Mutational analysis of a nanobody designed against a Gfo/Idh/MocA family protein

The target was a Gfo/Idh/MocA family protein from Alphaproteobacteria, with the sequence: MTTWGLIGASTIAAEHMIGAFRSNGGQITSVLSADAERAERYAEAHGITRGMTSLEEMLADPGLDAVYISTTNEKHFAQAMAAIAAGKHVLCEKPLATTIGDA

The starting nanobody, numbered sequentially like the target and not by an antibody scheme, was: QVQLVESGGGLVQTGGSLRLSCAASGRTSSISRIGWFRQAPGKEREFVSSINWSRGRTFYANSVKGRFTISRDNAKNTVYLQMNSLKAEDTAVYYCAALDKKRYFARLAEDYNYWGQGTQVTVSS

This is the structural model for those sequences.
Amino acid sequence: MTTWGLIGASTIAAEHMIGAFRSNGGQITSVLSADAERAERYAEAHGITRGMTSLEEMLADPGLDAVYISTTNEKHFAQAMAAIAAGKHVLCEKPLATTIGDA
Amino acid sequence: QVQLVESGGGLVQTGGSLRLSCAASGRTSSISRIGWFRQAPGKEREFVSSINWSRGRTFYANSVKGRFTISRDNAKNTVYLQMNSLKAEDTAVYYCAALDKKRYFARLAEDYNYWGQGTQVTVSS
Repeated sequence: MTTWGLIGASTIAAEHMIGAFRSNGGQITSVLSADAERAERYAEAHGITRGMTSLEEMLADPGLDAVYISTTNEKHFAQAMAAIAAGKHVLCEKPLATTIGDA
Repeated sequence: QVQLVESGGGLVQTGGSLRLSCAASGRTSSISRIGWFRQAPGKEREFVSSINWSRGRTFYANSVKGRFTISRDNAKNTVYLQMNSLKAEDTAVYYCAALDKKRYFARLAEDYNYWGQGTQVTVSS
């Protein structure tokens, strides 16, 4: 069973991935947001074990296998590098607007 | 350093009510959330309810929704658990626990940093 952490409390894209992870036998144990209230509400709403604001705390969990990054593009690289350095698998979301070529 | 002291446990008949209290002292500014957990003989400690320390947002285990109400008295640094419509299955030692501000939401006992000594609740038929 793969244990996932969500970096970013995204409403639309993360909600699709939450279903996909659970359908494939995964579990989601944490969500990270810079906004403490958003992290709390998101964790409650989606049955996630922990809501937090510290990336370092999330990545320090030895029970965490992988992270899904749904933050803005400018944050993706730093967050991905930190997760890789902590020995976690990484899946990054691309914003829809940038993938359609609007930039 | 947070100290938590529970009170209000006791013996009650099925369908009855009890109100538990958890008085917090010490470095209460480091608390993000106060939770109640319970442990029946031979079972693991399980989550019952929690309340956000500053904003008062509540959360309940499905088994107690509609019967238990958690609240906070800001003036007394005290959290209450009003337990109504009690069932035999509610018999347990009830523990108050505090969550450090590193996390703003958690539902597992292992995530909570400070614990009280516990208070016995016994529901008899």

All structures and effects were computed rather than measured, by comparing the predicted interfaces of the designs.

The first trial mutated arginine 107 to tyrosine in the nanobody's CDR3 and was predicted to destabilize the complex relative to the starting design, which served as the reference. Neither sequence could be placed reliably on the target, so no contact explained the difference.

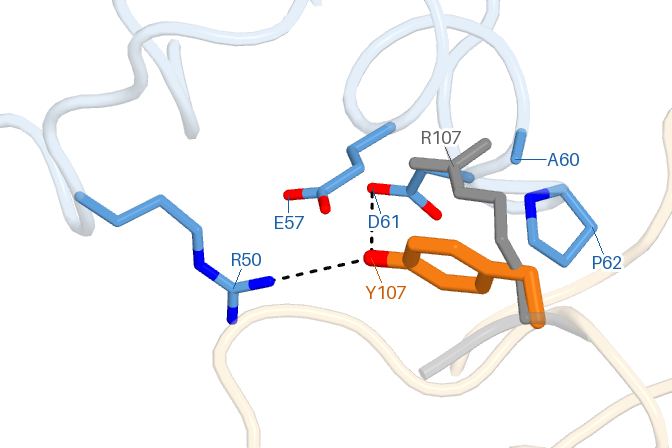
Arginine 107 to tyrosine near target Arg50 and Glu57, with the old binder overlaid on the new pose, the old side chain gray, the new one orange and target residues blue. Throughout, dashed lines are the polar contacts of just the one model drawn; the text follows the consensus of the predictions, so the two can differ.

In the second trial, arginine 55 to tyrosine and arginine 57 to proline in CDR2, with phenylalanine 105 to valine in CDR3, gave what was expected to be a weaker binder. The mutations removed positive charge and an aromatic ring, but the binding mode stayed uncertain and none could be singled out.

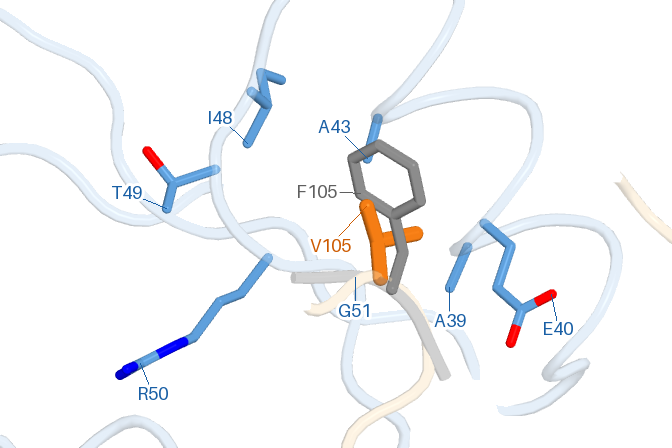
Phenylalanine 105 to valine, with target Glu40, Ala43 and Thr49.

The third trial made arginine 57 to proline alone, and this too was predicted to destabilize the complex. Proline restricts the backbone and lacks an amide hydrogen, which may have suited CDR2 poorly, although there was no dependable geometry to confirm this.

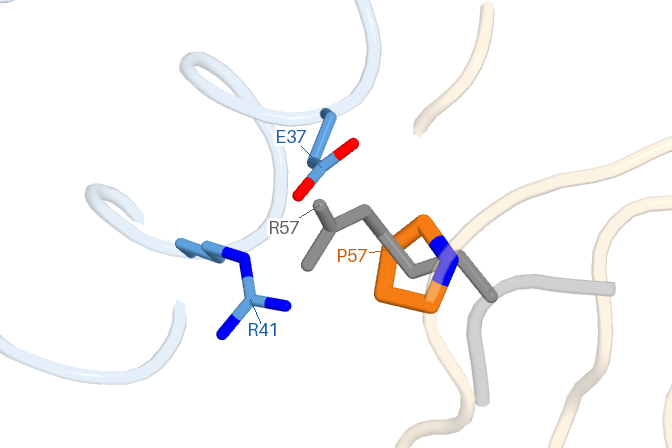
Arginine 57 to proline near target Glu37 and Arg41, with the old binder overlaid on the new pose.

The fourth trial combined asparagine 52 to arginine in CDR2 with phenylalanine 105 to tyrosine and alanine 106 to asparagine in CDR3. A weaker binder was expected. The added polar groups produced no trustworthy interface, and their separate effects were unknown.

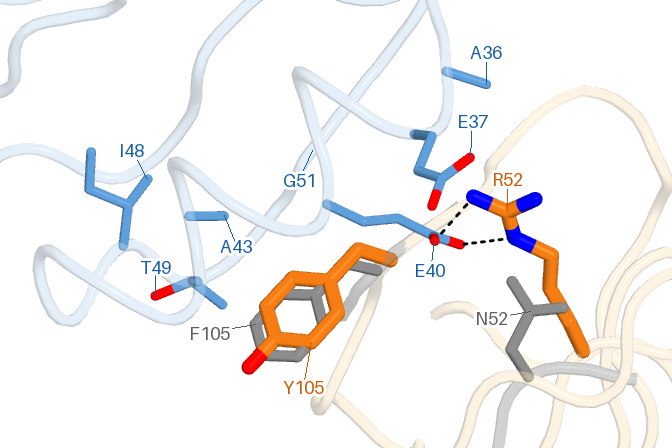
Phenylalanine 105 to tyrosine and asparagine 52 to arginine, with target Glu37, Glu40 and Ala43.

Aspartate 111 to tryptophan, the fifth trial, was predicted to destabilize the complex. A small acidic CDR3 residue gave way to a bulky ring, but with the nanobody's placement unresolved, the effects of charge and size could not be distinguished.

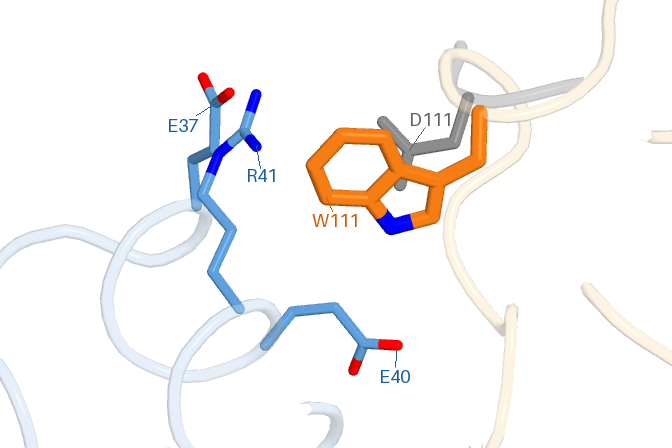
Aspartate 111 to tryptophan near target Glu37, Glu40 and Arg41, with the old binder overlaid on the new pose.

The sixth trial, phenylalanine 59 to methionine in CDR2, yielded an expected weaker binder. A flexible chain replaced a rigid aromatic face, again without a credible pose to interpret. The starting design remained the reference.

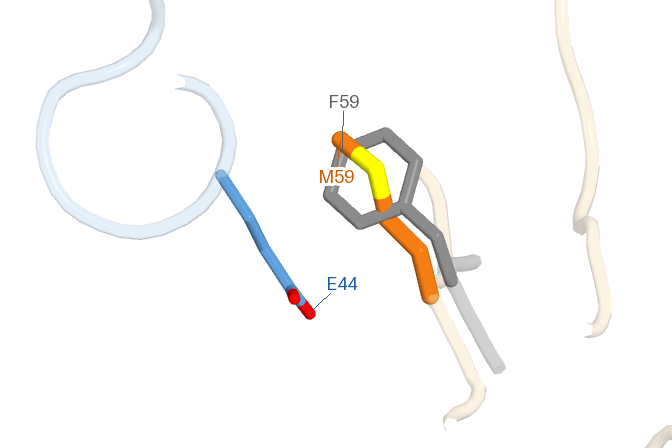
Phenylalanine 59 to methionine, with target Glu44.

In the seventh trial, arginine 107 to isoleucine was predicted to stabilize the complex greatly. The nanobody now adopted a well-defined pose, with Ile107 resting against Thr49 in a target loop. A compact, branched hydrocarbon plausibly suited the threonine's methyl group in this background, though so light a contact hardly explained the whole gain. The variant became the reference.

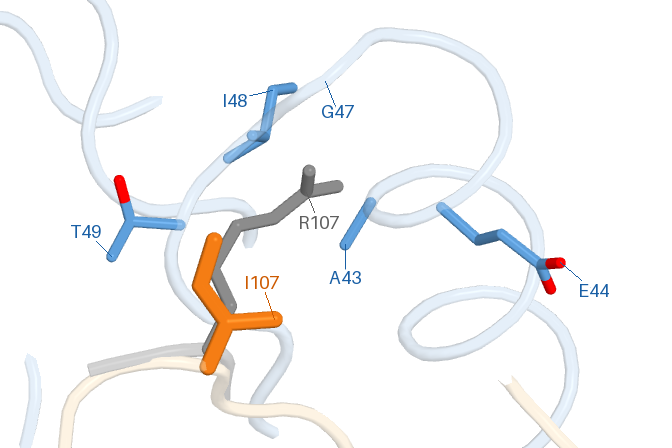
Arginine 107 to isoleucine, with target Ala43, Glu44 and Thr49.

The eighth trial changed arginine 103 to tyrosine in CDR3, and the product was expected to be a much stronger binder. Arg103 had lain against Arg50 and Met52 of a target strand and formed a salt bridge with target Glu57, but it had also held its positive charge close to that of Arg50. Tyr103 kept the packing and gave up the bridge. Relief of the repulsion, together with a flat ring suited to arginine and methionine side chains, probably outweighed that loss. The mutation was carried forward into the reference.

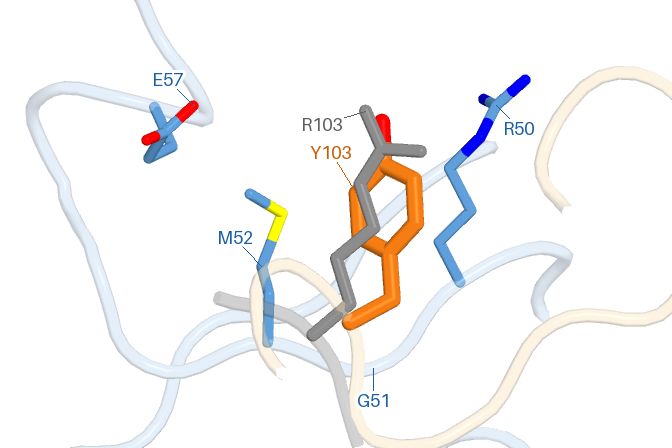
Arginine 103 to tyrosine, with target Arg50, Met52 and Glu57.

Leucine 108 to histidine in CDR3, the ninth trial, was predicted to destabilize the complex. Both residues touched target Thr49, but the variant lost a salt bridge between nanobody Glu110 and target Arg50. The more polar ring may have fitted the threonine less well and shifted the neighboring stretch of the loop.

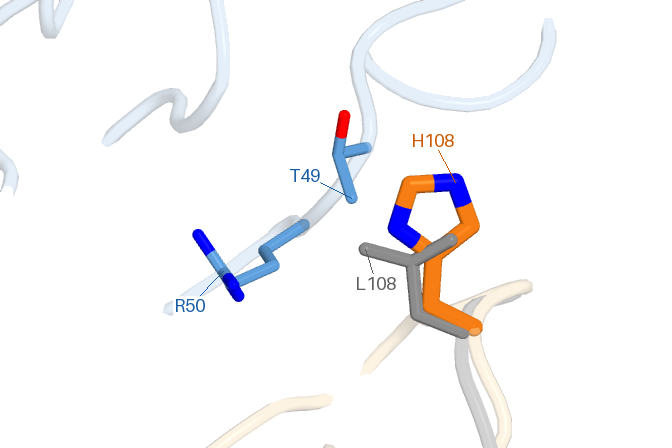
Leucine 108 to histidine, with target Thr49 and Arg50.

The tenth trial introduced phenylalanine 59 to isoleucine, lysine 102 to leucine and phenylalanine 105 to tryptophan, for an expected much weaker binder. In the reference, nanobody Phe59 had leaned on target Glu44, and Lys102 of CDR3 on target Glu57. Phe105 had covered Glu40, Ala43 and Glu44 of a target helix while hydrogen bonding, backbone to backbone, with Gly51 of the strand. The variant could no longer be positioned with confidence, and any of the altered sites might have been responsible.

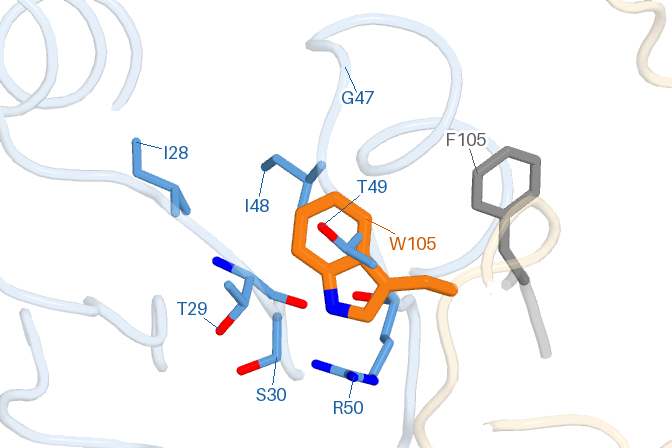
Phenylalanine 105 to tryptophan near target Ile48, Thr49 and Arg50, with the variant overlaid on the earlier design's pose.

In the eleventh trial, arginine 57 to leucine, phenylalanine 105 to tyrosine and isoleucine 107 to arginine were together predicted to stabilize the complex. Nanobody Leu57 still lay along target Glu40 and Arg41, but lacked the arginine's salt bridge to Glu44. That glutamate instead paired with the restored Arg107, where isoleucine had only grazed Thr49. Tyr105 retained the contacts of phenylalanine, extended to target Thr49 and Arg50, and added a hydrogen bond to Glu44. Elsewhere, nanobody Phe59 and Tyr104 gained contact with Glu40, while Arg55 left target Glu37. The target's Glu44 thus appeared well served by its new partners, although the trial could not apportion the credit. All three mutations entered the reference.

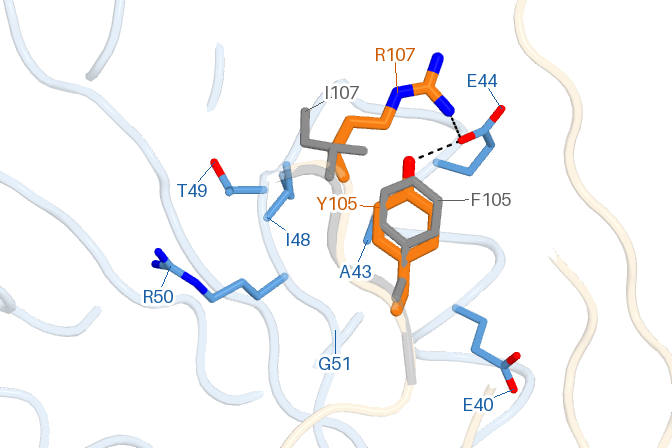
Phenylalanine 105 to tyrosine and isoleucine 107 to arginine, with target Glu40, Glu44, Thr49 and Arg50.

The twelfth trial, tyrosine 105 to asparagine, was expected to give a far weaker binder. Tyr105 had spanned the target's helix and strand, and with asparagine no reliable pose remained. The small amide could form hydrogen bonds but presumably could not fill the space occupied by the ring.

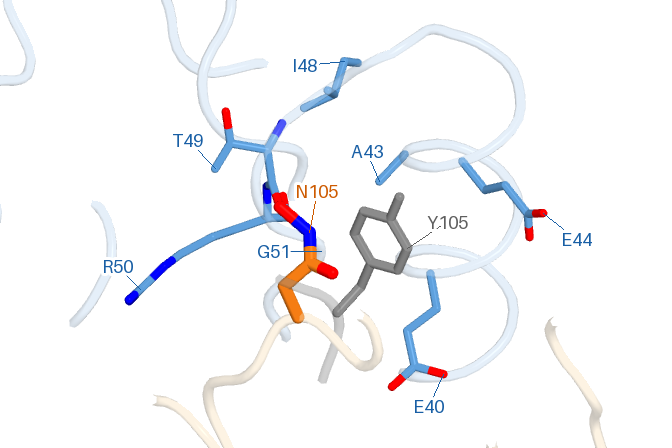
Tyrosine 105 to asparagine, with target Glu40, Ala43, Glu44 and Gly51.

Tyrosine 103 to tryptophan, tyrosine 105 to histidine and arginine 107 to glycine made up the thirteenth trial and were predicted to destabilize the complex severely. They enlarged the ring against target Arg50 and Met52, shrank the one against the helix, and removed the salt bridge to Glu44. The binding mode became uncertain, with no single mutation identifiable as the cause.

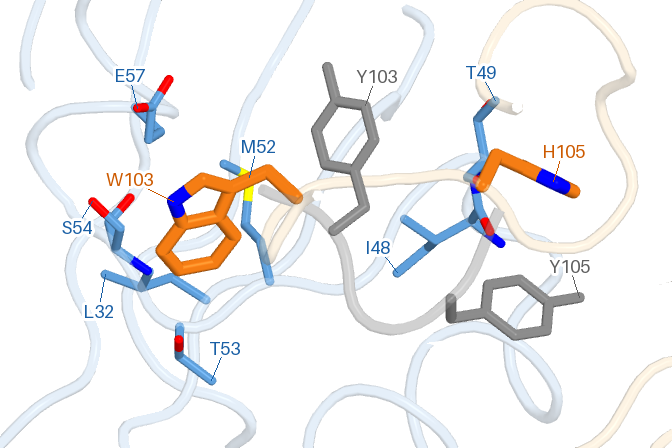
Tyrosine 105 to histidine and tyrosine 103 to tryptophan near target Thr49, Met52 and Glu57, with the variant overlaid on the earlier design's pose.

In the fourteenth trial, tyrosine 105 to phenylalanine produced an expected weaker binder. Phe105 kept the helix contacts and the backbone bond to target Gly51, but lost the hydrogen bond to Glu44 and the reach to Thr49 and Arg50. Nanobody Arg107 exchanged its salt bridge for hydrogen bonds to the backbone of Ala43 and Glu44, and Tyr104 lost contact with Glu40 as Arg33 of CDR1 gained it. This isolated a benefit of tyrosine in this background, suggesting that the ring sustained the pose while the hydroxyl refined the fit around it.

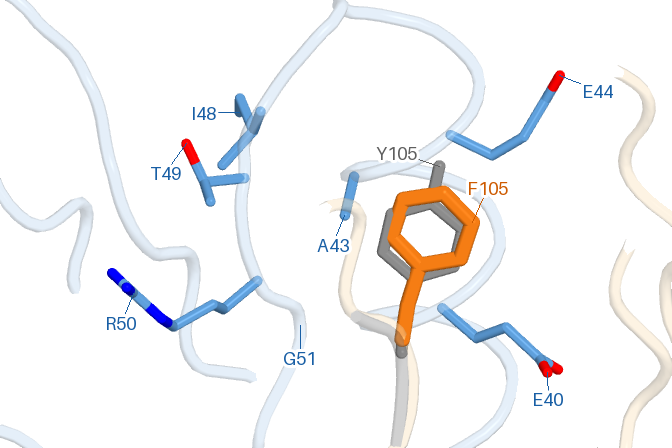
Tyrosine 105 to phenylalanine, with target Glu44, Thr49, Arg50 and Gly51.

The fifteenth trial, lysine 102 to histidine, was predicted to destabilize the complex sharply. Lys102 had rested against target Glu57, and the variant had no well-supported placement. A long, positive side chain may have been needed beside this acid, consistent with the tenth trial, which also removed it. No salt bridge had been modelled there, however, and the contact alone did not account for so large an effect.

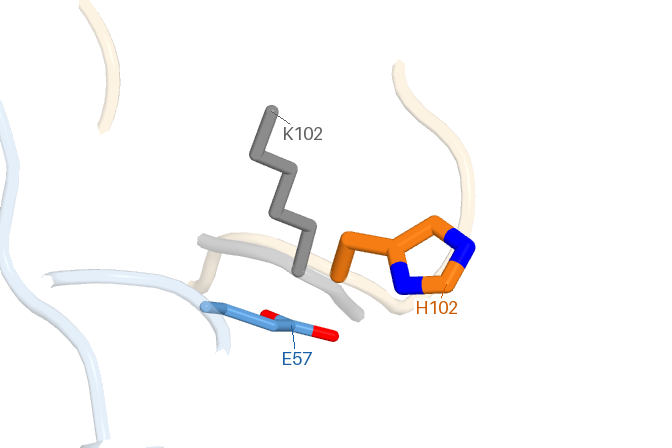
Lysine 102 to histidine, with target Glu57.

In the sixteenth trial, arginine 107 to tyrosine left the predicted stability of the complex essentially unchanged. Tyr107 settled against target Thr49, while both the arginine's salt bridge and the Tyr105 hydrogen bond to target Glu44 disappeared. The new packing apparently offset them, so neither bond seemed indispensable. The same mutation had been unfavorable in the first trial, indicating that this position depended on its surroundings. The reference was retained.

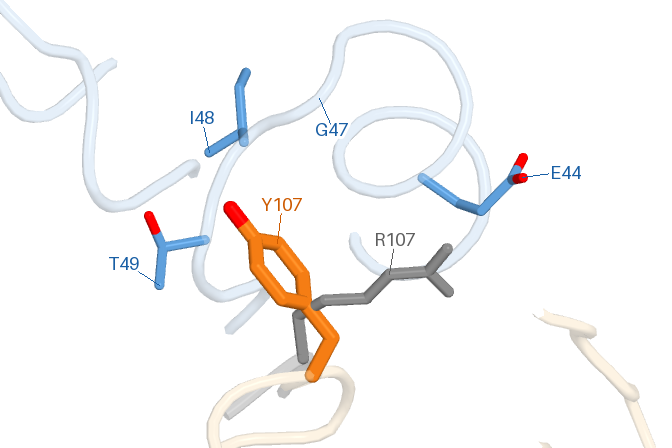
Arginine 107 to tyrosine, with target Glu44 and Thr49.

The best design was therefore that of the eleventh trial, which had a confidently predicted interface and was expected to be a far stronger binder than the starting nanobody. It differed from the start by Leu57, Tyr103 and Tyr105, position 107 having returned to arginine. Its sequence was: QVQLVESGGGLVQTGGSLRLSCAASGRTSSISRIGWFRQAPGKEREFVSSINWSRGLTFYANSVKGRFTISRDNAKNTVYLQMNSLKAEDTAVYYCAALDKKYYYARLAEDYNYWGQGTQVTVSS

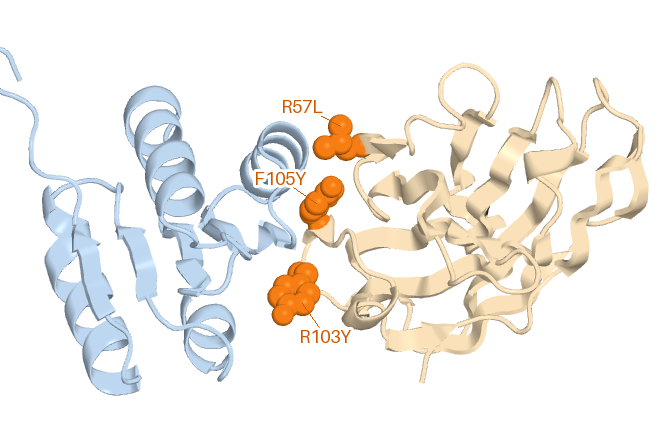
The final complex, with the target pale blue, the nanobody pale orange and the side chains that differ from the start shown as orange spheres.

Overall, the predictions favored a binder whose CDR3 laid aromatic residues across the target's Glu40–Glu44 helical face and Arg50–Met52 strand. Nanobody position 103 preferred tyrosine to a positive charge beside Arg50. Tyr104 touched target Ala36, Glu40 and Thr53, and both it and Tyr105 formed backbone hydrogen bonds with Gly51. Position 105 did best with tyrosine, less well with phenylalanine and very poorly with asparagine.

Around this core, the models favored lysine at nanobody position 102 beside target Glu57, and leucine at 108 against Thr49. Leu57 and Phe59 of CDR2 covered the helix, while Arg33 and Asp111 formed salt bridges with target Glu40 and Arg50, respectively, and Asn52 hydrogen bonded to Glu40, although these roles were not tested individually in the final pose. Position 107 accepted either arginine toward Glu44 or tyrosine toward Thr49 once the rest was in place. The predictions argued against like charge near Arg50, a small polar residue at 105, and histidine at 102 or 108.